The target is a head-tail connector protein from Rhodobacterales, possibly a single domain of it: MITLEEAKAHCRVTPEETEFDGEIQIALDAAVDHLRSINVDVAADPFPPALKQAVLMLVAHFFENKEAVTPEKVWFTPIGVDRLIAPYRGVSL

The starting binder is an antibody Fv: VH: EVQLVESGGGLVQPGGSLRLSCAASGFTISSYEMNWVRQAPGKGLEWVSWISFKRRSTYYADSVKGRFTISRDNAKNSLSLQMNSLRDEDTAVYYCARLLFDFLGNEEGVWGQGTTVTVSS VL: DIQMTQSPSSVSASVGDRVTITCRASQGISLSLAWYQQKPGKAPKFLIYAASLLQSGVPSRFSGSGSGTDFTLTISSLQPEDFATYYCLQDYSLAYTFGGGTKVEIK

Modelled complex:
Amino acid sequence: MITLEEAKAHCRVTPEETEFDGEIQIALDAAVDHLRSINVDVAADPFPPALKQAVLMLVAHFFENKEAVTPEKVWFTPIGVDRLIAPYRGVSL
Amino acid sequence: EVQLVESGGGLVQPGGSLRLSCAASGFTISSYEMNWVRQAPGKGLEWVSWISFKRRSTYYADSVKGRFTISRDNAKNSLSLQMNSLRDEDTAVYYCARLLFDFLGNEEGVWGQGTTVTVSS
Amino acid sequence: DIQMTQSPSSVSASVGDRVTITCRASQGISLSLAWYQQKPGKAPKFLIYAASLLQSGVPSRFSGSGSGTDFTLTISSLQPEDFATYYCLQDYSLAYTFGGGTKVEIK
Repeated sequence: MITLEEAKAHCRVTPEETEFDGEIQIALDAAVDHLRSINVDVAADPFPPALKQAVLMLVAHFFENKEAVTPEKVWFTPIGVDRLIAPYRGVSL
Repeated sequence: EVQLVESGGGLVQPGGSLRLSCAASGFTISSYEMNWVRQAPGKGLEWVSWISFKRRSTYYADSVKGRFTISRDNAKNSLSLQMNSLRDEDTAVYYCARLLFDFLGNEEGVWGQGTTVTVSS
Repeated sequence: DIQMTQSPSSVSASVGDRVTITCRASQGISLSLAWYQQKPGKAPKFLIYAASLLQSGVPSRFSGSGSGTDFTLTISSLQPEDFATYYCLQDYSLAYTFGGGTKVEIK
């Protein structure tokens, strides 16, 4: 579970700067959807620290790119994110 | 080849001002968060300031807030640190740095060689 | 601000020794911790990001571990080129903060 407050901290946005809440929430949802689309178990409980870090890294990237960033711009999963999520991708043989 | 080269250091009296520059080559500075980090003689590293790459956001360590201003000049591919109201404790080697791992790639952190600022009566 | 307490401040070791350096954060920082190496007269060099991910070109004898508040850098078999000062950095939130450093010296 990643809170909006945690996502804002990684985007270098203070709690008082609420004008970015909507944009950051959209980026957070997009990051989770991206991991789900590549067979990561985003419903794991407790949520693994590595997956949390991967989501936060994706959110920060989506937020800093002012051009309309879509999941398609990250279809080659960044290597740092890929290394964090690798143990949690699907259980297929 | 990716490089950062600092300049503008020197000797200055307390209360004086100094402007540091950092020229980037081998990469486009406007595509990265950039930082200034300093190291006083015989001491550890101290983060000083940060500037975002797409938003116009800056942050400063409390020890320099209100006295230092970080900026970038994308046309010159350079980073600057304007330092005003300098104090003895600002004496340090100043590094410009790309500290954080690039989210999209395997790009390494990059540090300049540093430029020395001495604040002395 | 998040304070980083690094220990020990120095360690004397011989080539081949296992060296362990710790950093403790004053609040939870998830995995948002980096490690840097600095040799005298040189700029720092990036070793580890996200607490445990080795930067390209860093020898596998370096490893990082931990999450939350307690983090460790380990050098499994110290080499002559590893005598340096090591710093942790939290990049969880601004203002970013370094640990106080650990100097690894030849015995």

Binder residues carry the prefix H: for the heavy chain or L: for the light chain, and residues without a prefix belong to the target. Numbering runs sequentially along each chain. Every structure and binding effect described here is computed, and none is measured.

The site is largely helical. In the starting model, CDR-L1 lies against Pro49, Ala50 and Gln53, while CDR-L2 covers Arg83 and Leu84. The target's loop residue Arg12 meets CDR-L3 and H:Trp50. Other CDR-H2 residues gather around Glu64, which also has the like-charged H:Glu33 nearby. CDR-H3 rests on His61 and a hydrophobic patch that includes Met57, Pro78 and Ile79.

Each design makes one replacement in the template, meaning the best design so far, and is compared with it. The starting Fv is the first template.

## Design 1: H:Ser30Asp

H:Ser30, in CDR-H1, has no stable contact with the target. Replacing it with aspartate is predicted to be tolerated, without benefit, so the template stays. The aspartate finds no partner either, and its charge probably sits too far from the target to matter.

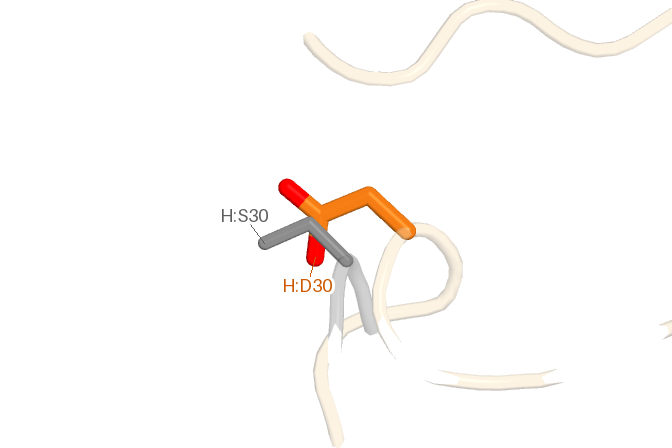
H:Ser30Asp has no target residue near enough to draw; close-ups show the old side chain in gray, the new one in orange and any target residues in blue. Here and below, any dashes link polar atoms that lie close in one sampled model; the text counts only contacts that most of the models share.

## Design 2: H:Phe53Tyr

This replacement adds a hydroxyl to H:Phe53, a CDR-H2 ring that rests against Glu64. The predicted effect is neutral, and the template is unchanged. Tyrosine lies on Glu64 as phenylalanine does, apparently with no use for its hydroxyl. Elsewhere, H:Arg55 gains a hydrogen bond to the Arg12 backbone, while CDR-L3 loses backbone hydrogen bonds to Arg12 and H:Asn106 leaves Ile79.

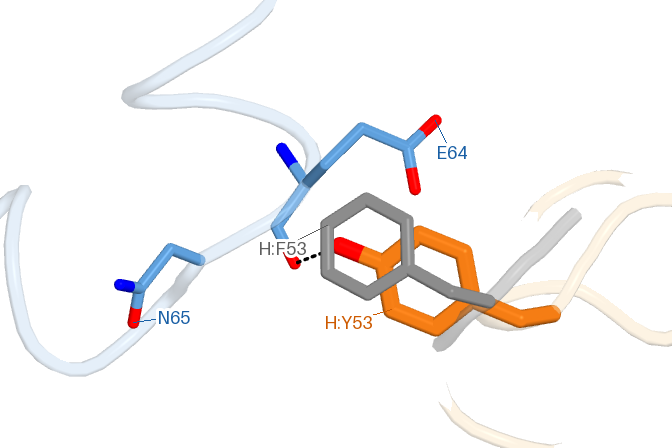
H:Phe53Tyr beside the target's Glu64 and Asn65.

## Design 3: H:Trp50Glu

H:Trp50 in CDR-H2 lies against Arg12, and here it becomes glutamate. The replacement is predicted to be damaging and is dropped. No reliable pose emerges, so the new contacts are unknown. An acid might seem a natural partner for arginine, but a broad aromatic face can offer packing and cation–π attraction, which a small carboxylate probably cannot make up for here.

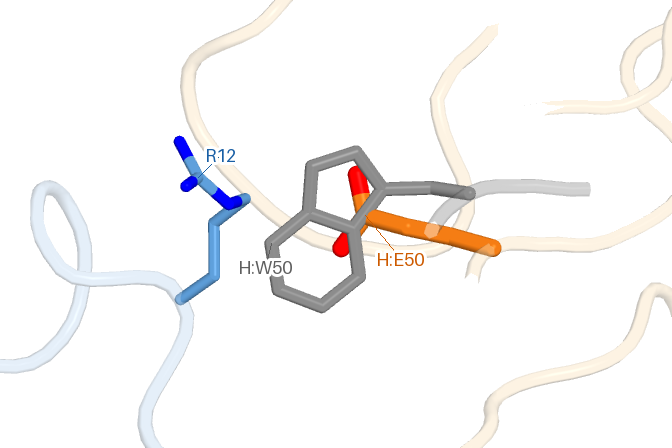
H:Trp50Glu with the target's Arg12.

## Design 4: L:Leu31Val

In CDR-L1, L:Leu31 contacts Pro49, Ala50 and Gln53, and its backbone hydrogen-bonds to Gln53. Shortening it to valine is predicted to be damaging, so leucine stays. The complex cannot be modelled with confidence. Valine remains hydrophobic, but it has less reach and branches next to the backbone, and either difference could spoil the fit against this helix.

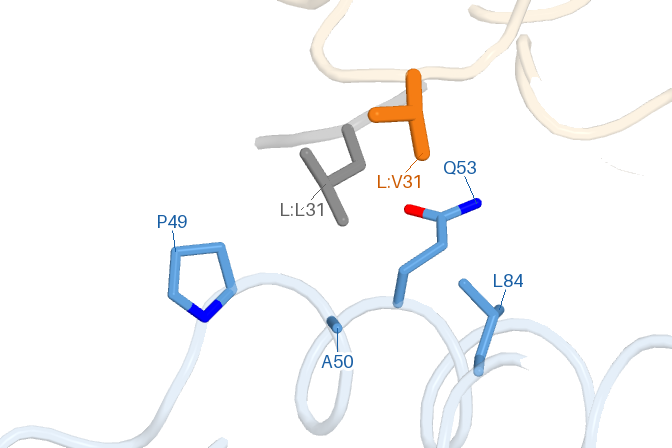
L:Leu31Val among the target's Pro49, Ala50, Gln53 and Leu84.

## Design 5: H:Leu104Asn

H:Leu104 in CDR-H3, which leans on His61, gives way to the similarly sized but polar asparagine. This is predicted to be tolerated, though it does not displace the template. Asparagine makes no lasting contact, and H:Asn106 loses touch with Ile79. Since these losses carry no evident cost, the packing at this part of the loop probably contributes little.

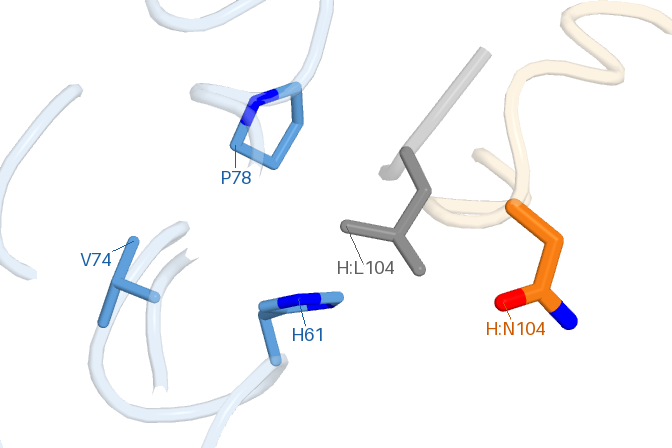
H:Leu104Asn near the target's His61, Val74 and Pro78.

## Design 6: L:Leu53Arg

L:Leu53 in CDR-L2 sits against Arg83 and Leu84. Arginine in its place is predicted to be severely damaging and is not kept. The pose is too uncertain to read contacts from. A likely explanation is that leucine suits both Leu84 and the aliphatic stem of Arg83, whereas arginine disrupts that nonpolar fit and brings a positive charge up to another.

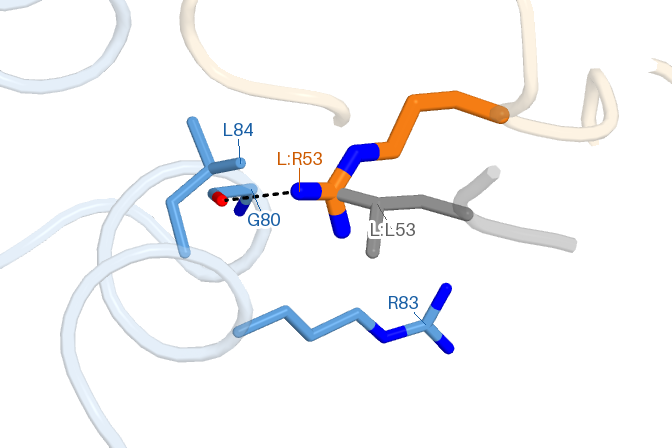
L:Leu53Arg with the target's Gly80, Arg83 and Leu84.

## Design 7: H:Phe53Arg

The H:Phe53 ring, lying on Glu64, is now exchanged for arginine. The replacement is predicted to be advantageous, and this design becomes the template.

Arginine keeps the packing on Glu64 and adds hydrogen bonds to that residue's backbone and to Asn65. H:Glu33 is no longer close to the like charge of Glu64, L:Ala50 meets Leu84, and H:Asn106 leaves Ile79. A long, positive hydrogen-bond donor plausibly suits this acidic, polar spot better than phenylalanine or tyrosine, although the model shows no salt bridge from it.

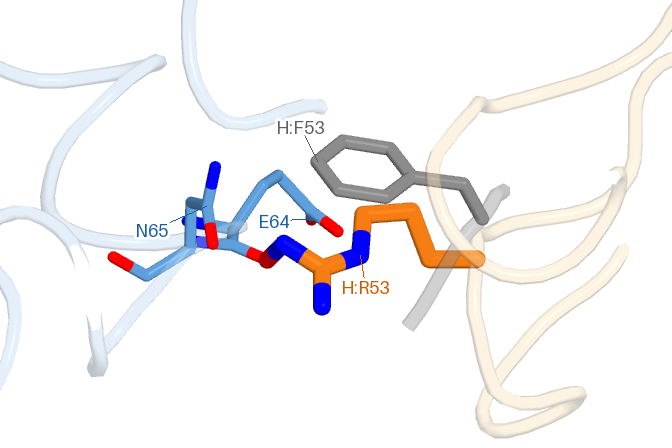
H:Phe53Arg beside the target's Glu64 and Asn65.

## Design 8: L:Tyr92Leu

In the new template, L:Tyr92 of CDR-L3 hydrogen-bonds to Arg12 through its backbone. Leucine here is predicted to be damaging, and tyrosine is retained. There is no dependable model of the altered interface. The backbone bond alone does not explain the result, since leucine could make it too. The ring may help to shape the loop or cover the neighbouring target surface.

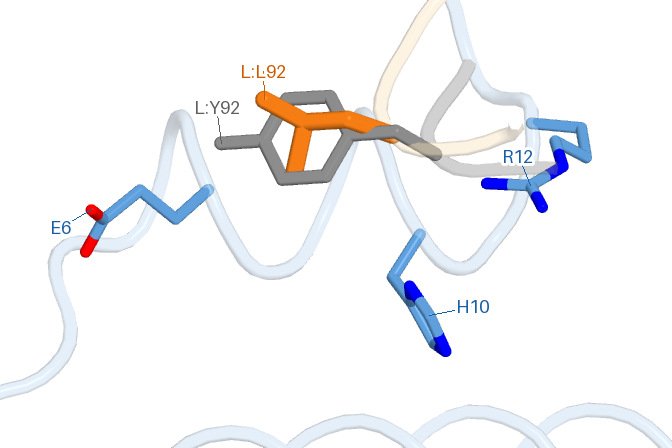
L:Tyr92Leu with the target's Glu6, His10 and Arg12.

## Design 9: H:Leu104Phe

H:Leu104 only grazes His61, Pro78 and Ile79 in this template. Enlarging it to phenylalanine is predicted to make no appreciable difference, and leucine remains. The ring does settle against His61 and Phe76, but extra packing here seems to matter as little as the packing lost with asparagine.

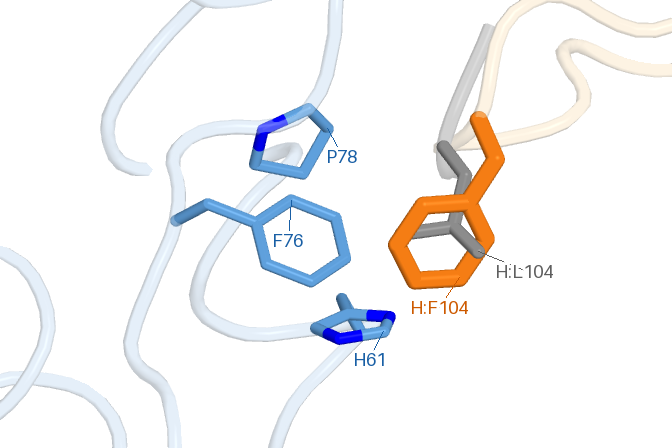
H:Leu104Phe near the target's His61, Phe76 and Pro78.

## Design 10: H:Arg56Ala

H:Arg56, a CDR-H2 residue without a persistent target contact, is cut back to alanine. The change is predicted to be tolerated and leaves the template as it is. Alanine has no steady partner either. Unlike H:Arg53, this arginine appears dispensable, suggesting that the value of a positive residue in this loop depends on its placement.

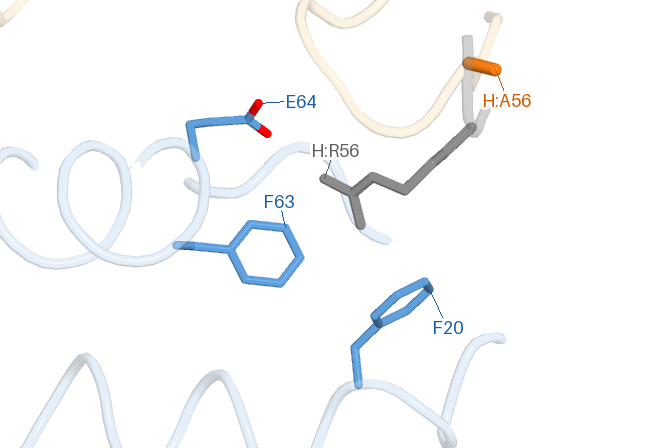
H:Arg56Ala with the target's Phe20, Phe63 and Glu64.

## Design 11: H:Phe103Trp

In CDR-H3, H:Phe103 rests on His61 in the current template. With tryptophan in its place, predicted binding is about the same, and the replacement is not adopted. The larger ring system spans Ala60, His61 and Glu64. There seems to be room for added bulk, but little reward for filling it.

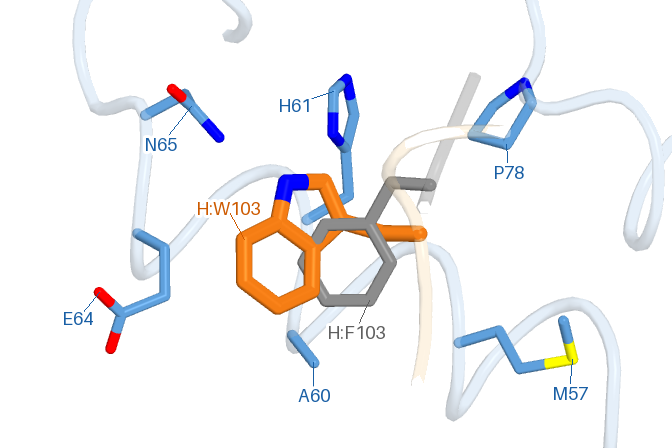
H:Phe103Trp among target residues including Ala60, His61 and Glu64.

## Design 12: H:Phe103Val

The same H:Phe103 on His61 is replaced by the much smaller valine. This is predicted to be tolerated, with no gain over the template, which stands. Valine touches Ala60 and His61, while L:Leu31 loses its contact with Pro49. Taken with the tryptophan result, this suggests that the position needs neither an aromatic ring nor a particular size.

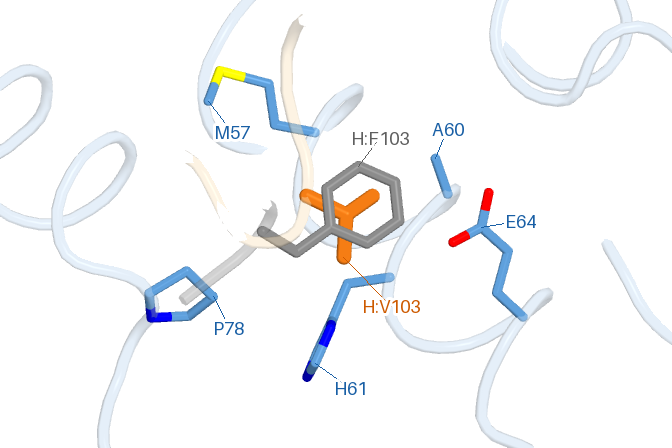
H:Phe103Val with the target's Met57, Ala60, His61, Glu64 and Pro78.

## Design 13: L:Ser32Pro

L:Ser32 in CDR-L1, which hydrogen-bonds to Gln53, becomes proline. The net effect is predicted to be neutral, so serine stays.

Proline packs against Gln53 instead of bonding to it. The hydrogen bonds from L:Ser30 to Gln53 and from H:Arg53 to Asn65 also go, as does the contact of L:Leu31 with Ala50. In return, H:Glu33 meets Arg12, H:Tyr59 meets Thr14 and H:Ser57 hydrogen-bonds to Glu17. These gains and losses may roughly cancel.

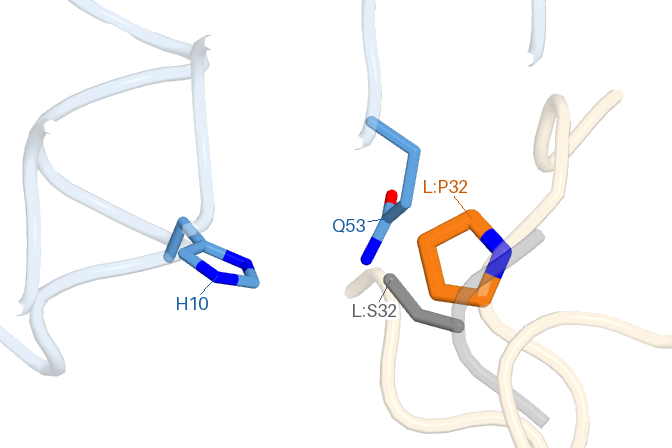
L:Ser32Pro beside the target's His10 and Gln53.

## Design 14: L:Leu31Ile

L:Leu31, with its packing on Pro49, Ala50 and Gln53 and its backbone bond to Gln53, is swapped for its isomer isoleucine. The swap is predicted to be damaging and is set aside.

Isoleucine still touches Pro49 and Gln53 but loses Ala50 and the backbone bond. Nearby, L:Ser30 no longer bonds to Gln53, L:Tyr49 leaves Gly80 and L:Ala50 leaves Leu84. Isoleucine and valine both branch at the β-carbon and both fare worse than leucine, which points to shape more than size. Bulk beside the backbone may keep the light chain from seating closely.

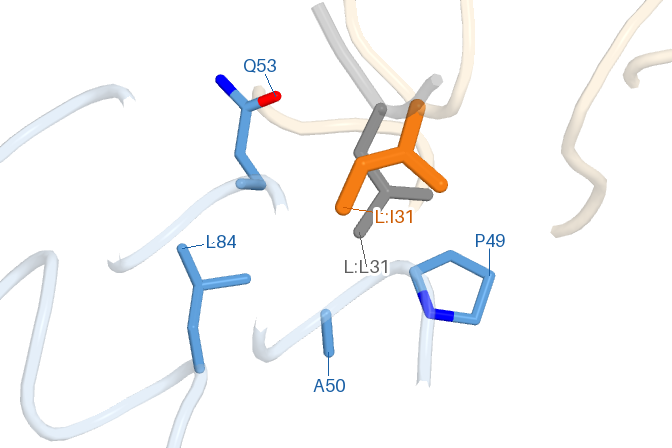
L:Leu31Ile among the target's Pro49, Ala50, Gln53 and Leu84.

## Design 15: L:Ser30Ile

L:Ser30 in CDR-L1 forms a hydrogen bond with Gln53. Putting isoleucine there is predicted to be advantageous, and it joins H:Arg53 in the template.

Isoleucine lies across Pro49, Lys52 and Gln53, and L:Ser32 gains a backbone hydrogen bond to Gln53. The proline ring and the methylene groups of lysine and glutamine offer nonpolar surface that serine is probably too small to cover. The design appears to bury that surface while keeping polar partners for Gln53.

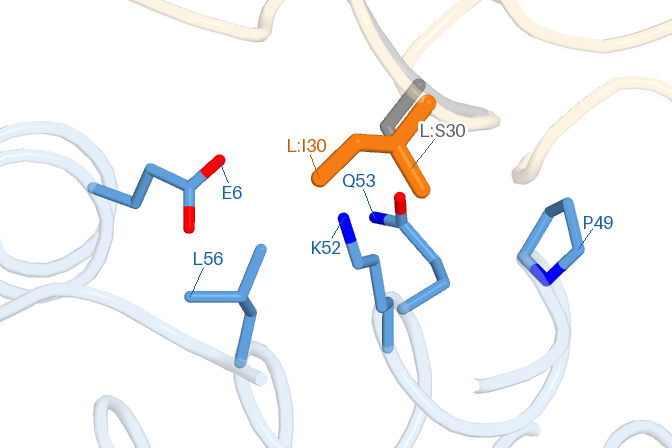
L:Ser30Ile with the target's Glu6, Pro49, Lys52, Gln53 and Leu56.

## Design 16: H:Phe101Arg

H:Phe101 in CDR-H3 makes no stable contact with the target. Its replacement by arginine is predicted to be strongly advantageous and is carried into the template.

The arginine has no stable target contact either, so direct contacts do not explain the gain. The changes lie elsewhere: H:Glu33 packs against Arg12 and forms a salt bridge with it, H:Ser57 hydrogen-bonds to Glu17, and the backbones of L:Asp91 and L:Tyr92 release Arg12. The replacement may alter how the loops settle around Arg12, or its charge may complement the acidic target from a distance.

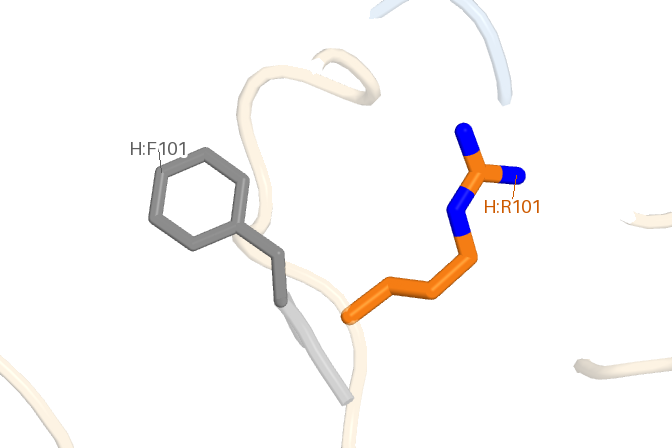
H:Phe101Arg, with no target residue near enough to draw.

## Design 17: H:Phe103Pro

H:Phe103, still resting on His61, is changed to proline, which constrains the backbone. The replacement is predicted to be tolerated, but the template keeps phenylalanine. Proline only brushes His61, Glu64 and Pro78, further evidence that the modelled binding depends little on this side chain.

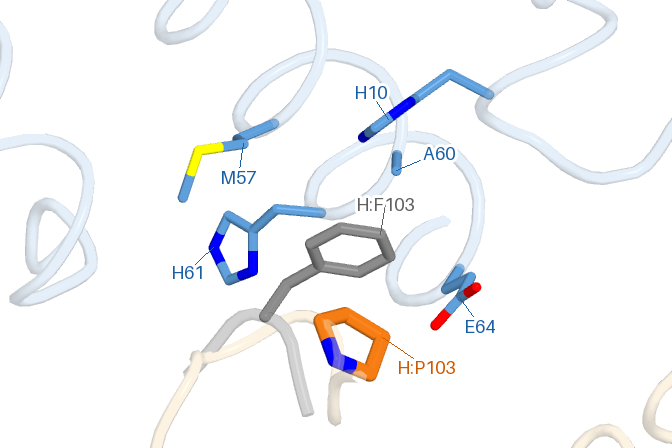
H:Phe103Pro with the target's His10, Met57, Ala60, His61 and Glu64.

## Design 18: H:Leu104Phe

H:Leu104 now contacts His61 and Phe76, and phenylalanine is tried in this changed setting. The prediction is again neutral, and the template holds. The ring lies on His61 and Pro78, H:Arg101 comes against Arg12, and L:Tyr96 loses its hydrogen bond to Arg12. This looks like an exchange of contacts of similar worth.

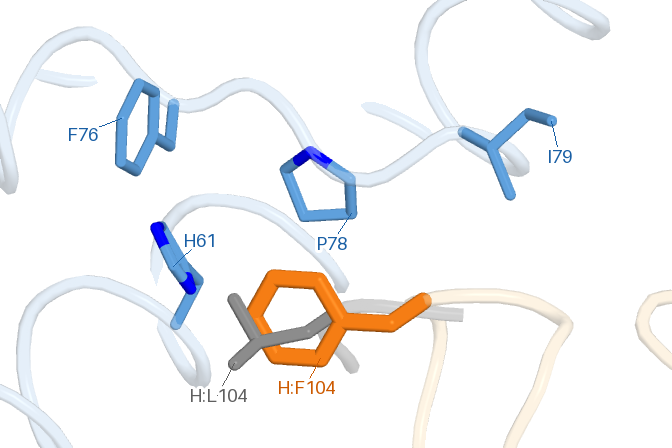
H:Leu104Phe near the target's His61, Phe76, Pro78 and Ile79.

## The best design and what the target favors

Design 16, which combines H:Phe53Arg, L:Ser30Ile and H:Phe101Arg, is the best overall: VH: EVQLVESGGGLVQPGGSLRLSCAASGFTISSYEMNWVRQAPGKGLEWVSWISRKRRSTYYADSVKGRFTISRDNAKNSLSLQMNSLRDEDTAVYYCARLLRDFLGNEEGVWGQGTTVTVSS VL: DIQMTQSPSSVSASVGDRVTITCRASQGIILSLAWYQQKPGKAPKFLIYAASLLQSGVPSRFSGSGSGTDFTLTISSLQPEDFATYYCLQDYSLAYTFGGGTKVEIK

It is predicted to bind far better than the starting Fv, and its interface is modelled with confidence.

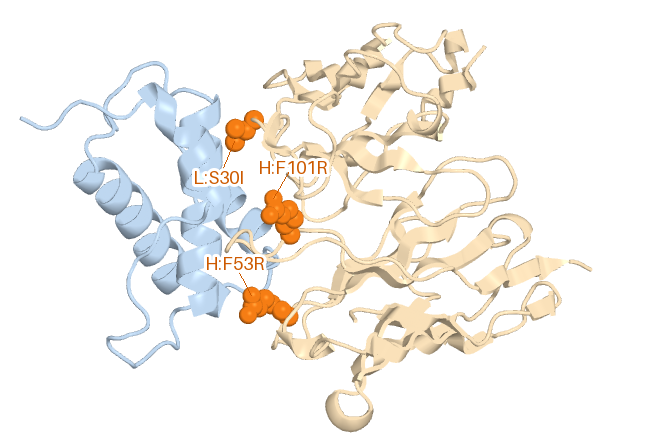
The whole final complex, with the target in pale blue, the binder in pale orange and the side chains that differ from the start as orange spheres.

On the helical surface from Pro49 to Gln53, and around Arg83 and Leu84, the predictions favor aliphatic side chains of particular shapes: L:Ile30, L:Leu31 and L:Leu53. Hydrogen bonds to Gln53 from the L:Leu31 backbone and from L:Ser32 accompany this packing. They disfavor valine or isoleucine in place of L:Leu31 and, most strongly, arginine in place of L:Leu53.

Around Arg12, they favor keeping the aromatic H:Trp50 and L:Tyr92, the latter of which packs against Glu6 and hydrogen-bonds to it in the best design. L:Leu94 and L:Tyr96 also hold Arg12, and H:Glu33 supplies its salt bridge, while H:Arg55 and H:Ser57 engage nearby Glu17, though none of these is tested by replacement. Trading the H:Trp50 ring for another glutamate is disfavored.

In the heavy chain, the predictions prefer H:Arg53 to either ring tried beside Glu64. They strongly prefer H:Arg101 to phenylalanine, probably for an indirect reason. H:Phe103 and H:Leu104 accept every replacement tried without improving, so changing the packing near His61 looks unrewarding. Overall, the predictions favor closely fitted aliphatic residues on the light chain, an aromatic setting with an acidic partner for Arg12, and arginine at selected heavy-chain positions.